# Edits to an antibody Fv against a putative quinol monooxygenase

The target is a putative quinol monooxygenase from Methanobrevibacter.

Target sequence: MLLVFAKLIPVNGKDKEIIEEALTLVEETRKEAANIEYNFDKDVEDGTYLFIEKWEDMDGLNKHLISKHFKAFDTNIKAFSKDMDIKVFNAESVNLYE

Starting Fv, with the heavy and light chains each numbered sequentially: VH: QVQLQESGPGLVKPSETLSLTCTVSGGSKDELLVELGWIRQPPGKGLEWIGSIINGEDIHYNPSLKSRVTISVDTSKNQFSLKMNSMTAADTAVYYCARGYGIPGSGIGILTGIGLQYWGQGTLVTVSS VL: QSALTQPPSVSGAPGQRVAISCTGSSANIGGGNQVHWYQQLPRTAPKLLIYGNNKRHSGVPDRFSGSQSGTSASLVITGLQPEDEADYFCQSWDDSLDASVFGTGTKVTVL

All structures and outcomes here come from computational prediction, not from experiment.

## Heavy S106G

Heavy S106G is predicted to leave binding essentially unchanged. In CDR-H3, serine hydrogen-bonds to target D74, whereas glycine only grazes D74 and K78. Elsewhere, heavy N55 gains a hydrogen bond to target N62, and heavy L111 loses its packing against target I86. The serine hydroxyl appears dispensable, or its loss is offset. The parent sequence stays as it is.

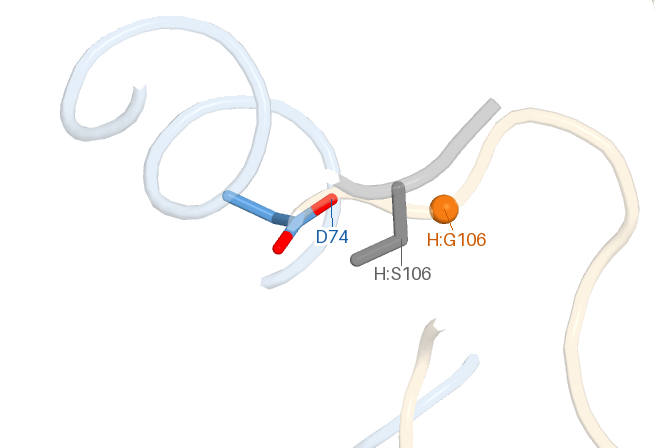
Heavy S106G beside target D74, with the old side chain in gray, the new one in orange and the target in blue. Here and below, any dashes link polar atoms that lie close in one sampled model; a bond that most other predictions lack is treated as absent in the text.

## Heavy L33F + G109Y

This pair is predicted to impair binding severely. Heavy L33, in CDR-H1, rests against target L65 and makes a backbone hydrogen bond to N62, while heavy G109 just brushes target D83 and M84. Two aromatic rings may be too bulky here, but the variant has no reliable placement to show a clash. Neither edit is kept.

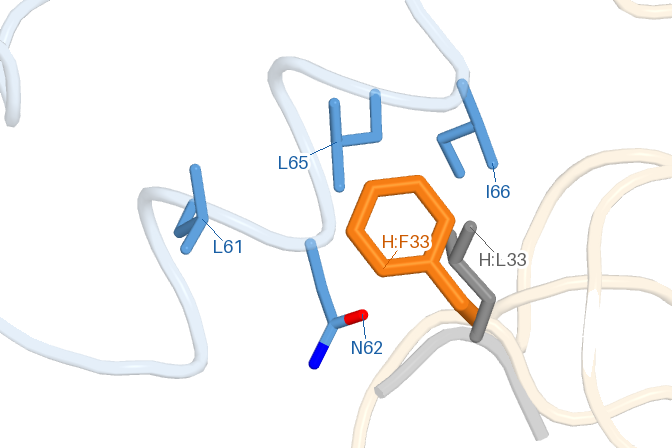
Heavy L33F laid onto the parent pose, near target L61, N62, L65 and I66.

## Heavy L32N + D58T + I110F

Together, these edits are predicted to impair binding greatly, and they are discarded. In the parent sequence, heavy L32 covers target M58, L61 and L65, heavy D58 forms a salt bridge with target K71, and heavy I110 lies against target I86. The variant makes the first polar, the second neutral and the third larger. Any of these could explain its uncertain docking.

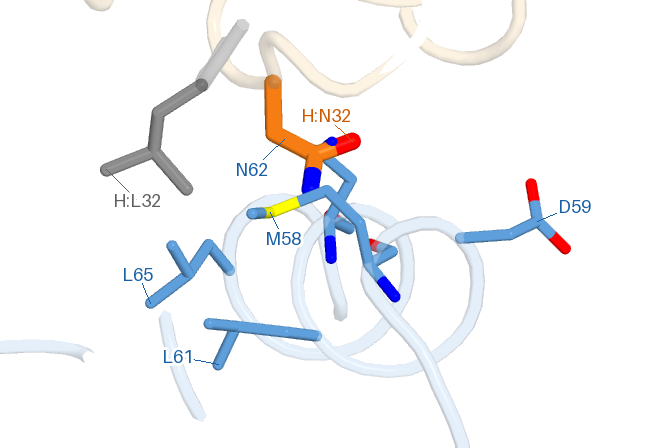
Heavy L32N superposed on the parent pose, with target M58, L61 and L65.

## Heavy L32Y + I110V and light D95S

A large impairment of binding is predicted, so the parent sequence stands. Tyrosine brings a polar-tipped ring to the hydrophobic patch under heavy L32, and valine shortens the reach of heavy I110 toward target I86. Serine removes the charge of light D95, at the fringe of target K78. No dependable complex emerges to separate these effects.

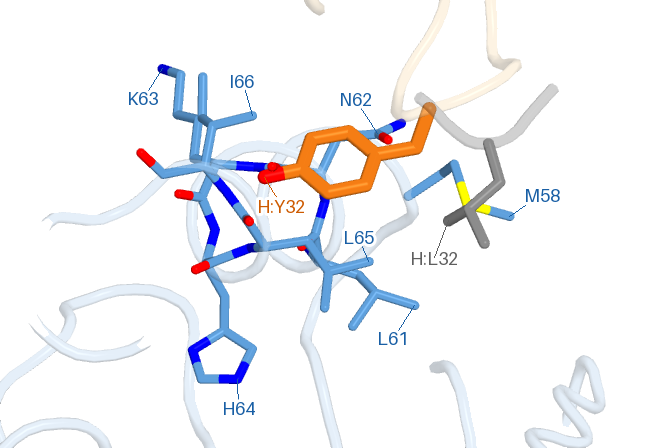
Heavy L32Y placed on the parent pose, near target M58, L61, N62 and L65.

## Heavy L33N + G109N

The two asparagines are predicted to impair binding sharply and are dropped. An amide is a poor substitute for heavy L33 against nonpolar target L65, and the other asparagine adds bulk where heavy G109 skirts target D83 and M84. Both explanations are tentative because the variant's position on the target is unresolved.

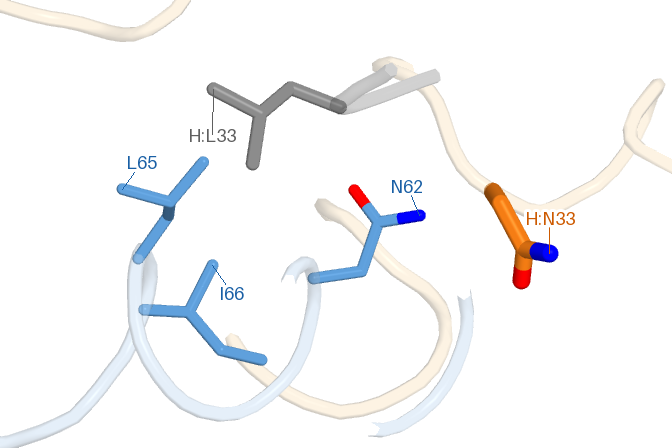
Heavy L33N overlaid on the parent pose, beside target N62, L65 and I66.

## Heavy G105K

On its own, heavy G105K is predicted to impair binding severely, and glycine stays. This CDR-H3 residue has no persistent target contact, and the lysine variant cannot be docked with confidence, so contacts do not explain the result. The loop may need glycine's backbone freedom, or it may have no room for a long, charged side chain.

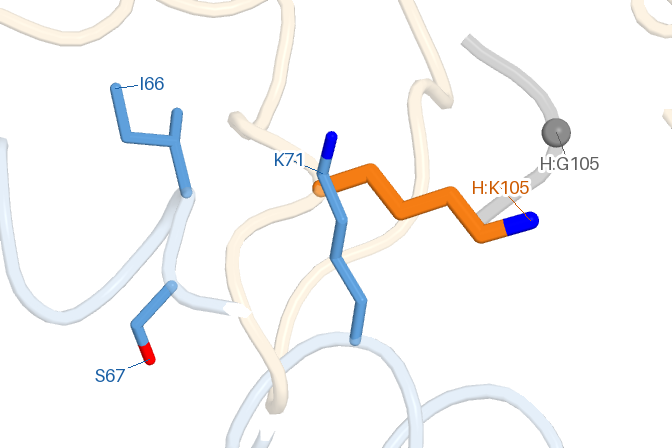
Heavy G105K laid onto the parent pose, near target I66, S67 and K71.

## Heavy L32F + L33W + G109A

This variant is predicted to impair binding markedly and is set aside. Rings replace both CDR-H1 leucines, which meet at target L65, and alanine adds a methyl group near target D83 and M84. All the new side chains are nonpolar, so shape may matter as much as hydrophobicity, although there is no trustworthy pose to confirm this.

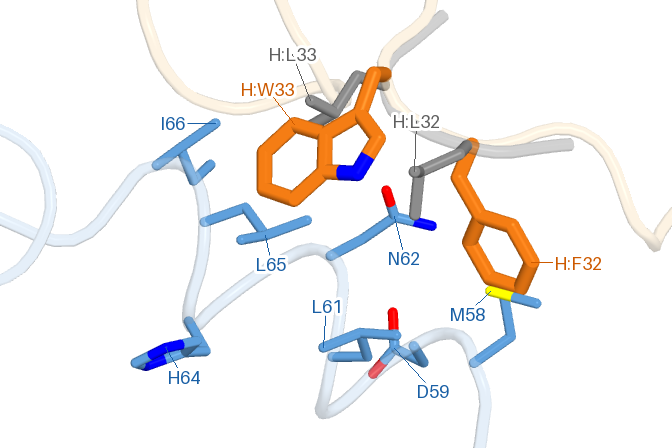
Heavy L32F + L33W superposed on the parent pose, with target M58, L61, N62 and L65.

## Heavy L33Y + I108R + G109F

Here the edits are predicted to impair binding greatly, and none is retained. Heavy I108 lies against target D74, I77 and M84. Arginine could pair with that aspartate but suits the other two poorly. Rings also replace heavy L33, at target L65, and heavy G109, beside target M84. With the docking unsettled, no single cause can be assigned.

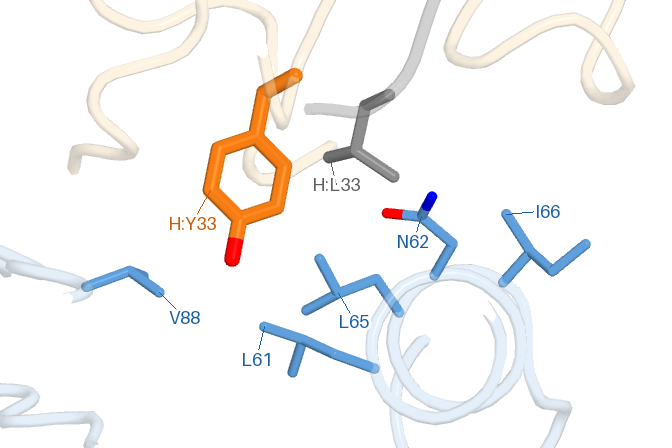
Heavy L33Y near target L61, N62, L65, I66 and V88.

## Heavy E57L + D58Y + L111K

The prediction is a severe impairment of binding, which leaves the parent sequence in place. In CDR-H2, heavy E57 and D58 form salt bridges with target K63 and K71, respectively, and neither replacement can do so. Lysine also brings charge to the site where heavy L111 nestles among target L65, F70 and I86. Any relief of repulsion between heavy E57 and target D59 seems outweighed, though the variant's contacts are uncertain.

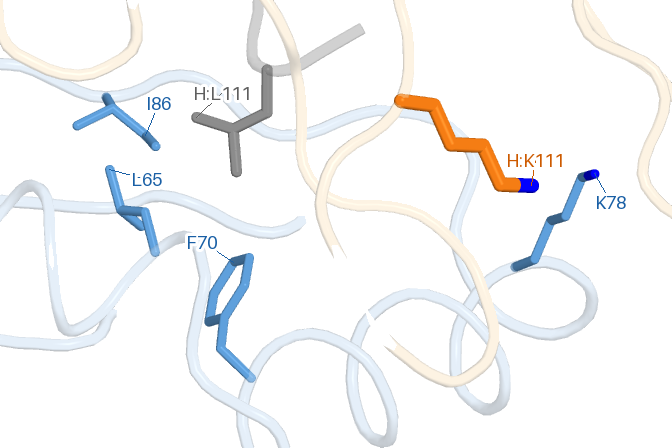
Heavy L111K placed on the parent pose, with target L65, F70, K78 and I86.

## Heavy N55D

Though conservative in shape, heavy N55D is predicted to impair binding strongly and is not adopted. The asparagine sits against target N62, while the aspartate variant finds no well-defined position. Aspartate lacks the amide's hydrogen-bond donor and adds negative charge to an already acidic loop near target D59. Either change could account for the loss.

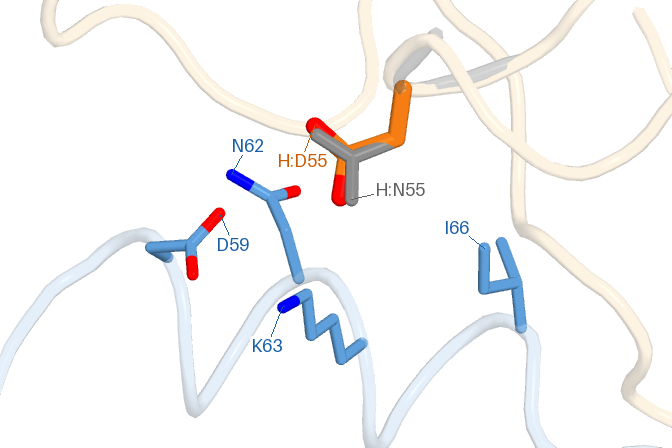
Heavy N55D overlaid on the parent pose, among target D59, N62, K63 and I66.

## Heavy I103M and light G31D

These edits are predicted to impair binding substantially, and both are dropped. Heavy I103 leans on target F70, and light G31 hydrogen-bonds through its backbone to target K78. Methionine is more flexible than isoleucine, and aspartate may distort CDR-L1 despite complementing the lysine's charge. The modelled complex is too uncertain to test either idea.

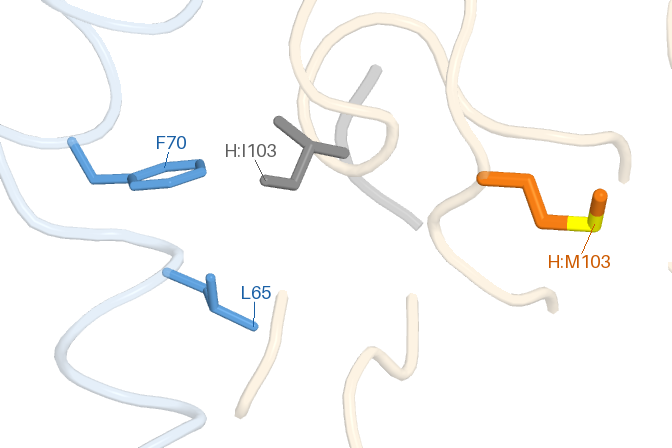
Heavy I103M laid onto the parent pose, beside target L65 and F70.

## Heavy L33E + S106T

Predicted binding is greatly impaired, so the parent sequence is unchanged. Glutamate puts a carboxylate where heavy L33 meets target L65. Threonine preserves the hydroxyl that heavy S106 offers target D74 but adds a branch. The charge looks the likelier problem, although the edits are not separated and the pose is unreliable.

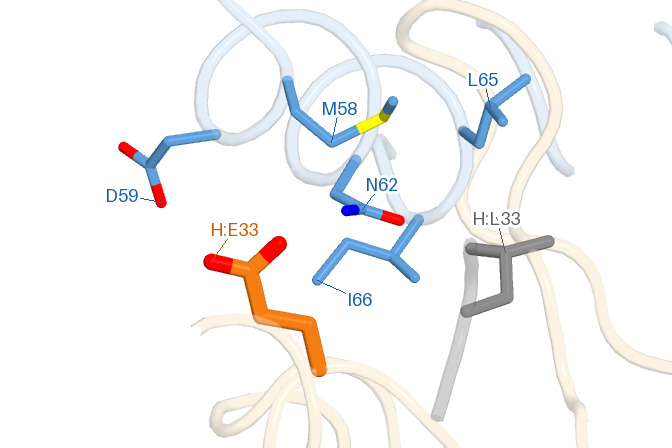
Heavy L33E superposed on the parent pose, near target D59, N62, L65 and I66.

## Heavy D58A + I103V + G107I

This combination is predicted to impair binding and is not kept. Alanine cannot maintain the salt bridge from heavy D58 to target K71, and valine offers target F70 less surface than heavy I103. Isoleucine may crowd the loop where heavy G107 passes target D74 and K78. No convincing placement shows which matters most.

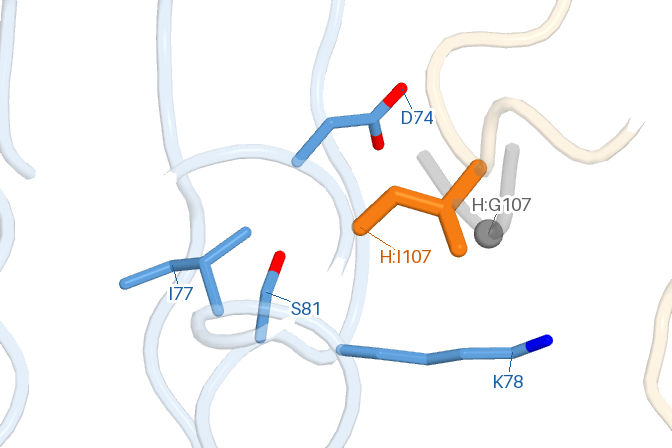
Heavy G107I with target D74, I77, K78 and S81.

## Heavy G109S

Heavy G109S is predicted to improve binding. Where glycine only brushes target D83 and M84, serine hydrogen-bonds to D83 through both side chain and backbone. Heavy N55 also gains a hydrogen bond to target N62 and heavy I108 reaches target F70, although heavy L32 loosens from target L61 and L65.

A small hydroxyl donor plausibly suits this acidic spot. Every earlier replacement of heavy G109 accompanies an edit to heavy L33, so those losses do not establish a need for glycine. The variant becomes the parent sequence.

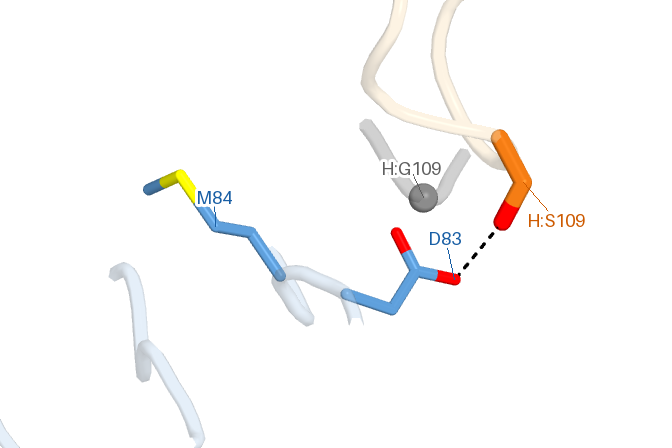
Heavy G109S beside target D83 and M84.

## Heavy L32I + L36E + I108G

Combined, these edits are predicted to improve binding, and all are carried forward. Heavy I32 settles against target L65, which the leucine now only grazes. Heavy position 36 has no lasting target contact before or after. Glycine at heavy 108 gives up isoleucine's packing against target F70, D74 and M84, and the pose shifts.

Heavy G107 now makes backbone hydrogen bonds to target D83 and M84, and heavy N55 bonds to the backbone of target N62. Heavy S106 and G107 lose their bonds to target D74. Removing a side chain may let CDR-H3 approach the target strand, but no edit can be credited alone.

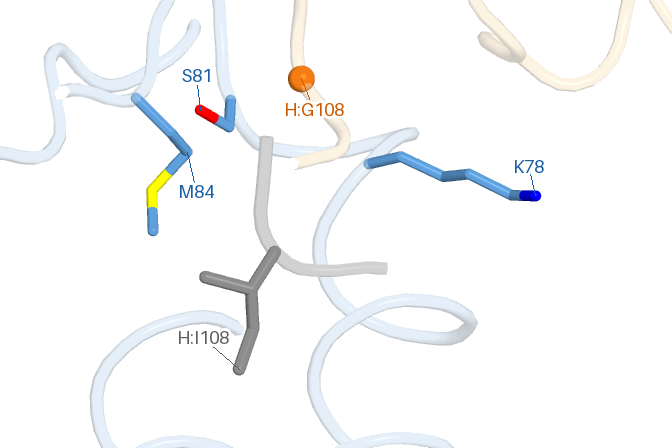
Heavy I108G near target K78, S81 and M84, with the old binder laid onto the new pose.

## Heavy D58S and light G31K

This pair is predicted to impair binding heavily and is left out. Heavy D58 lies against target I66 and forms a salt bridge with K71, whereas serine offers only a hydrogen bond to K71. Light K31 remains at the edge of target K78, now with a like charge. Heavy G107 also loses its bonds to target D83 and M84. Poorer charge complementarity is a plausible cause, at either site.

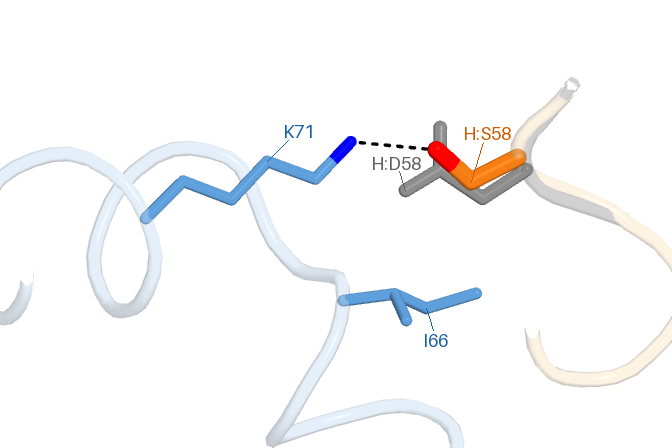
Heavy D58S beside target I66 and K71.

## Heavy P104V + S106G

An improvement in binding is predicted, and this variant becomes the parent sequence. Heavy P104 skims target D85 and I86, while valine has no steady contact. Heavy G106, unlike the serine that grazes target D83, pairs backbone to backbone with target M84, taking over from heavy G107. Heavy I32 gains packing against target M58 and L61, as does heavy I54 against target I66.

Greater backbone freedom may help the loop fit the strand. Heavy S106G alone makes little difference in the starting design, so the gain may depend on heavy P104V or the intervening edits.

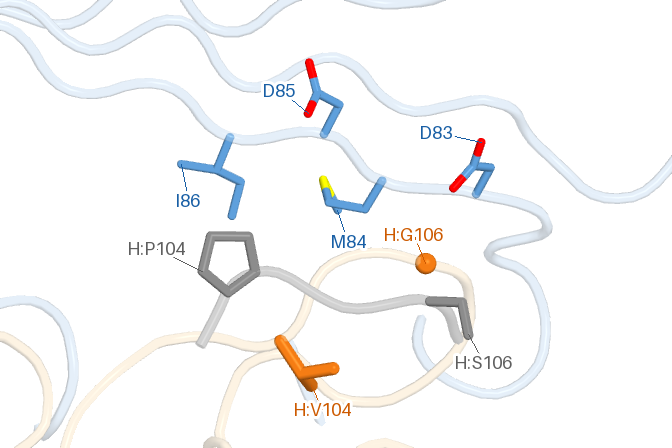
Heavy P104V + S106G along target D83, M84, D85 and I86.

## Heavy I32L and light G31E + D95E

These edits are predicted to impair binding considerably, and none is carried forward. Heavy L32 covers target M58, L61 and L65 just as isoleucine does, and light E31 remains marginal to target K78. Light D95 has a salt bridge with that lysine, which the longer glutamate loses. Heavy N55 also slips off target I66. The lost ion pair may contribute, suggesting that reach matters as well as charge.

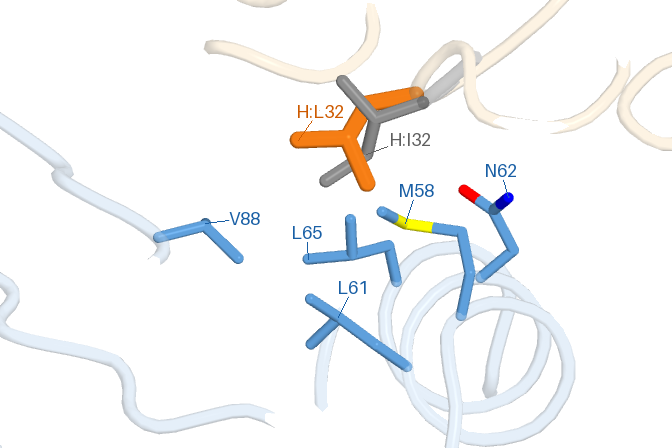
Heavy I32L with target M58, L61, N62, L65 and V88.

## What the target asks of a binder

The best design carries heavy L32I + L36E + P104V + S106G + I108G + G109S. It is predicted to bind far better than the starting Fv, with a confidently modelled interface.

Final sequence: VH: QVQLQESGPGLVKPSETLSLTCTVSGGSKDEILVEEGWIRQPPGKGLEWIGSIINGEDIHYNPSLKSRVTISVDTSKNQFSLKMNSMTAADTAVYYCARGYGIVGGGGSILTGIGLQYWGQGTLVTVSS VL: QSALTQPPSVSGAPGQRVAISCTGSSANIGGGNQVHWYQQLPRTAPKLLIYGNNKRHSGVPDRFSGSQSGTSASLVITGLQPEDEADYFCQSWDDSLDASVFGTGTKVTVL

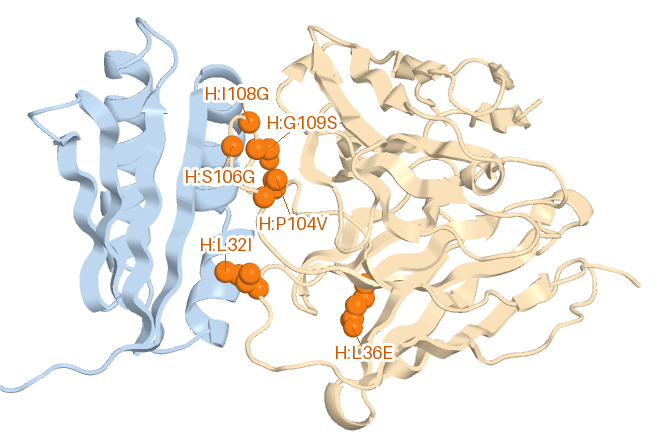
The final complex, with the target in pale blue, the binder in pale orange and side chains that differ from the start as orange spheres.

The predictions favor aliphatic side chains on the target's hydrophobic surface. Heavy I32 and L33 cover the patch of target M58, L61 and L65, and heavy I54 meets target I66. Heavy I110 and L111 share target F70, with the former also reaching target M84 and I86.

Around this core, they favor well-placed polar partners: a neutral amide at heavy 55 for target N62, and carboxylates at heavy 57, heavy 58 and light 95 for target K63, K71 and K78, respectively. Light N33 also hydrogen-bonds to target K78. In CDR-H3, they favor glycines from heavy 105 to 108, with heavy G106 bonding to the backbone of target M84, and a small hydroxyl at heavy 109, which bonds to target D74 in the final pose.

The clearest edits to avoid are heavy G105K and N55D, each predicted to impair binding greatly by itself. Rings or polar groups at heavy 32 and 33, loss of heavy D58 and charged residues at light 31 also accompany predicted losses, but only alongside other edits, so those cautions are less certain.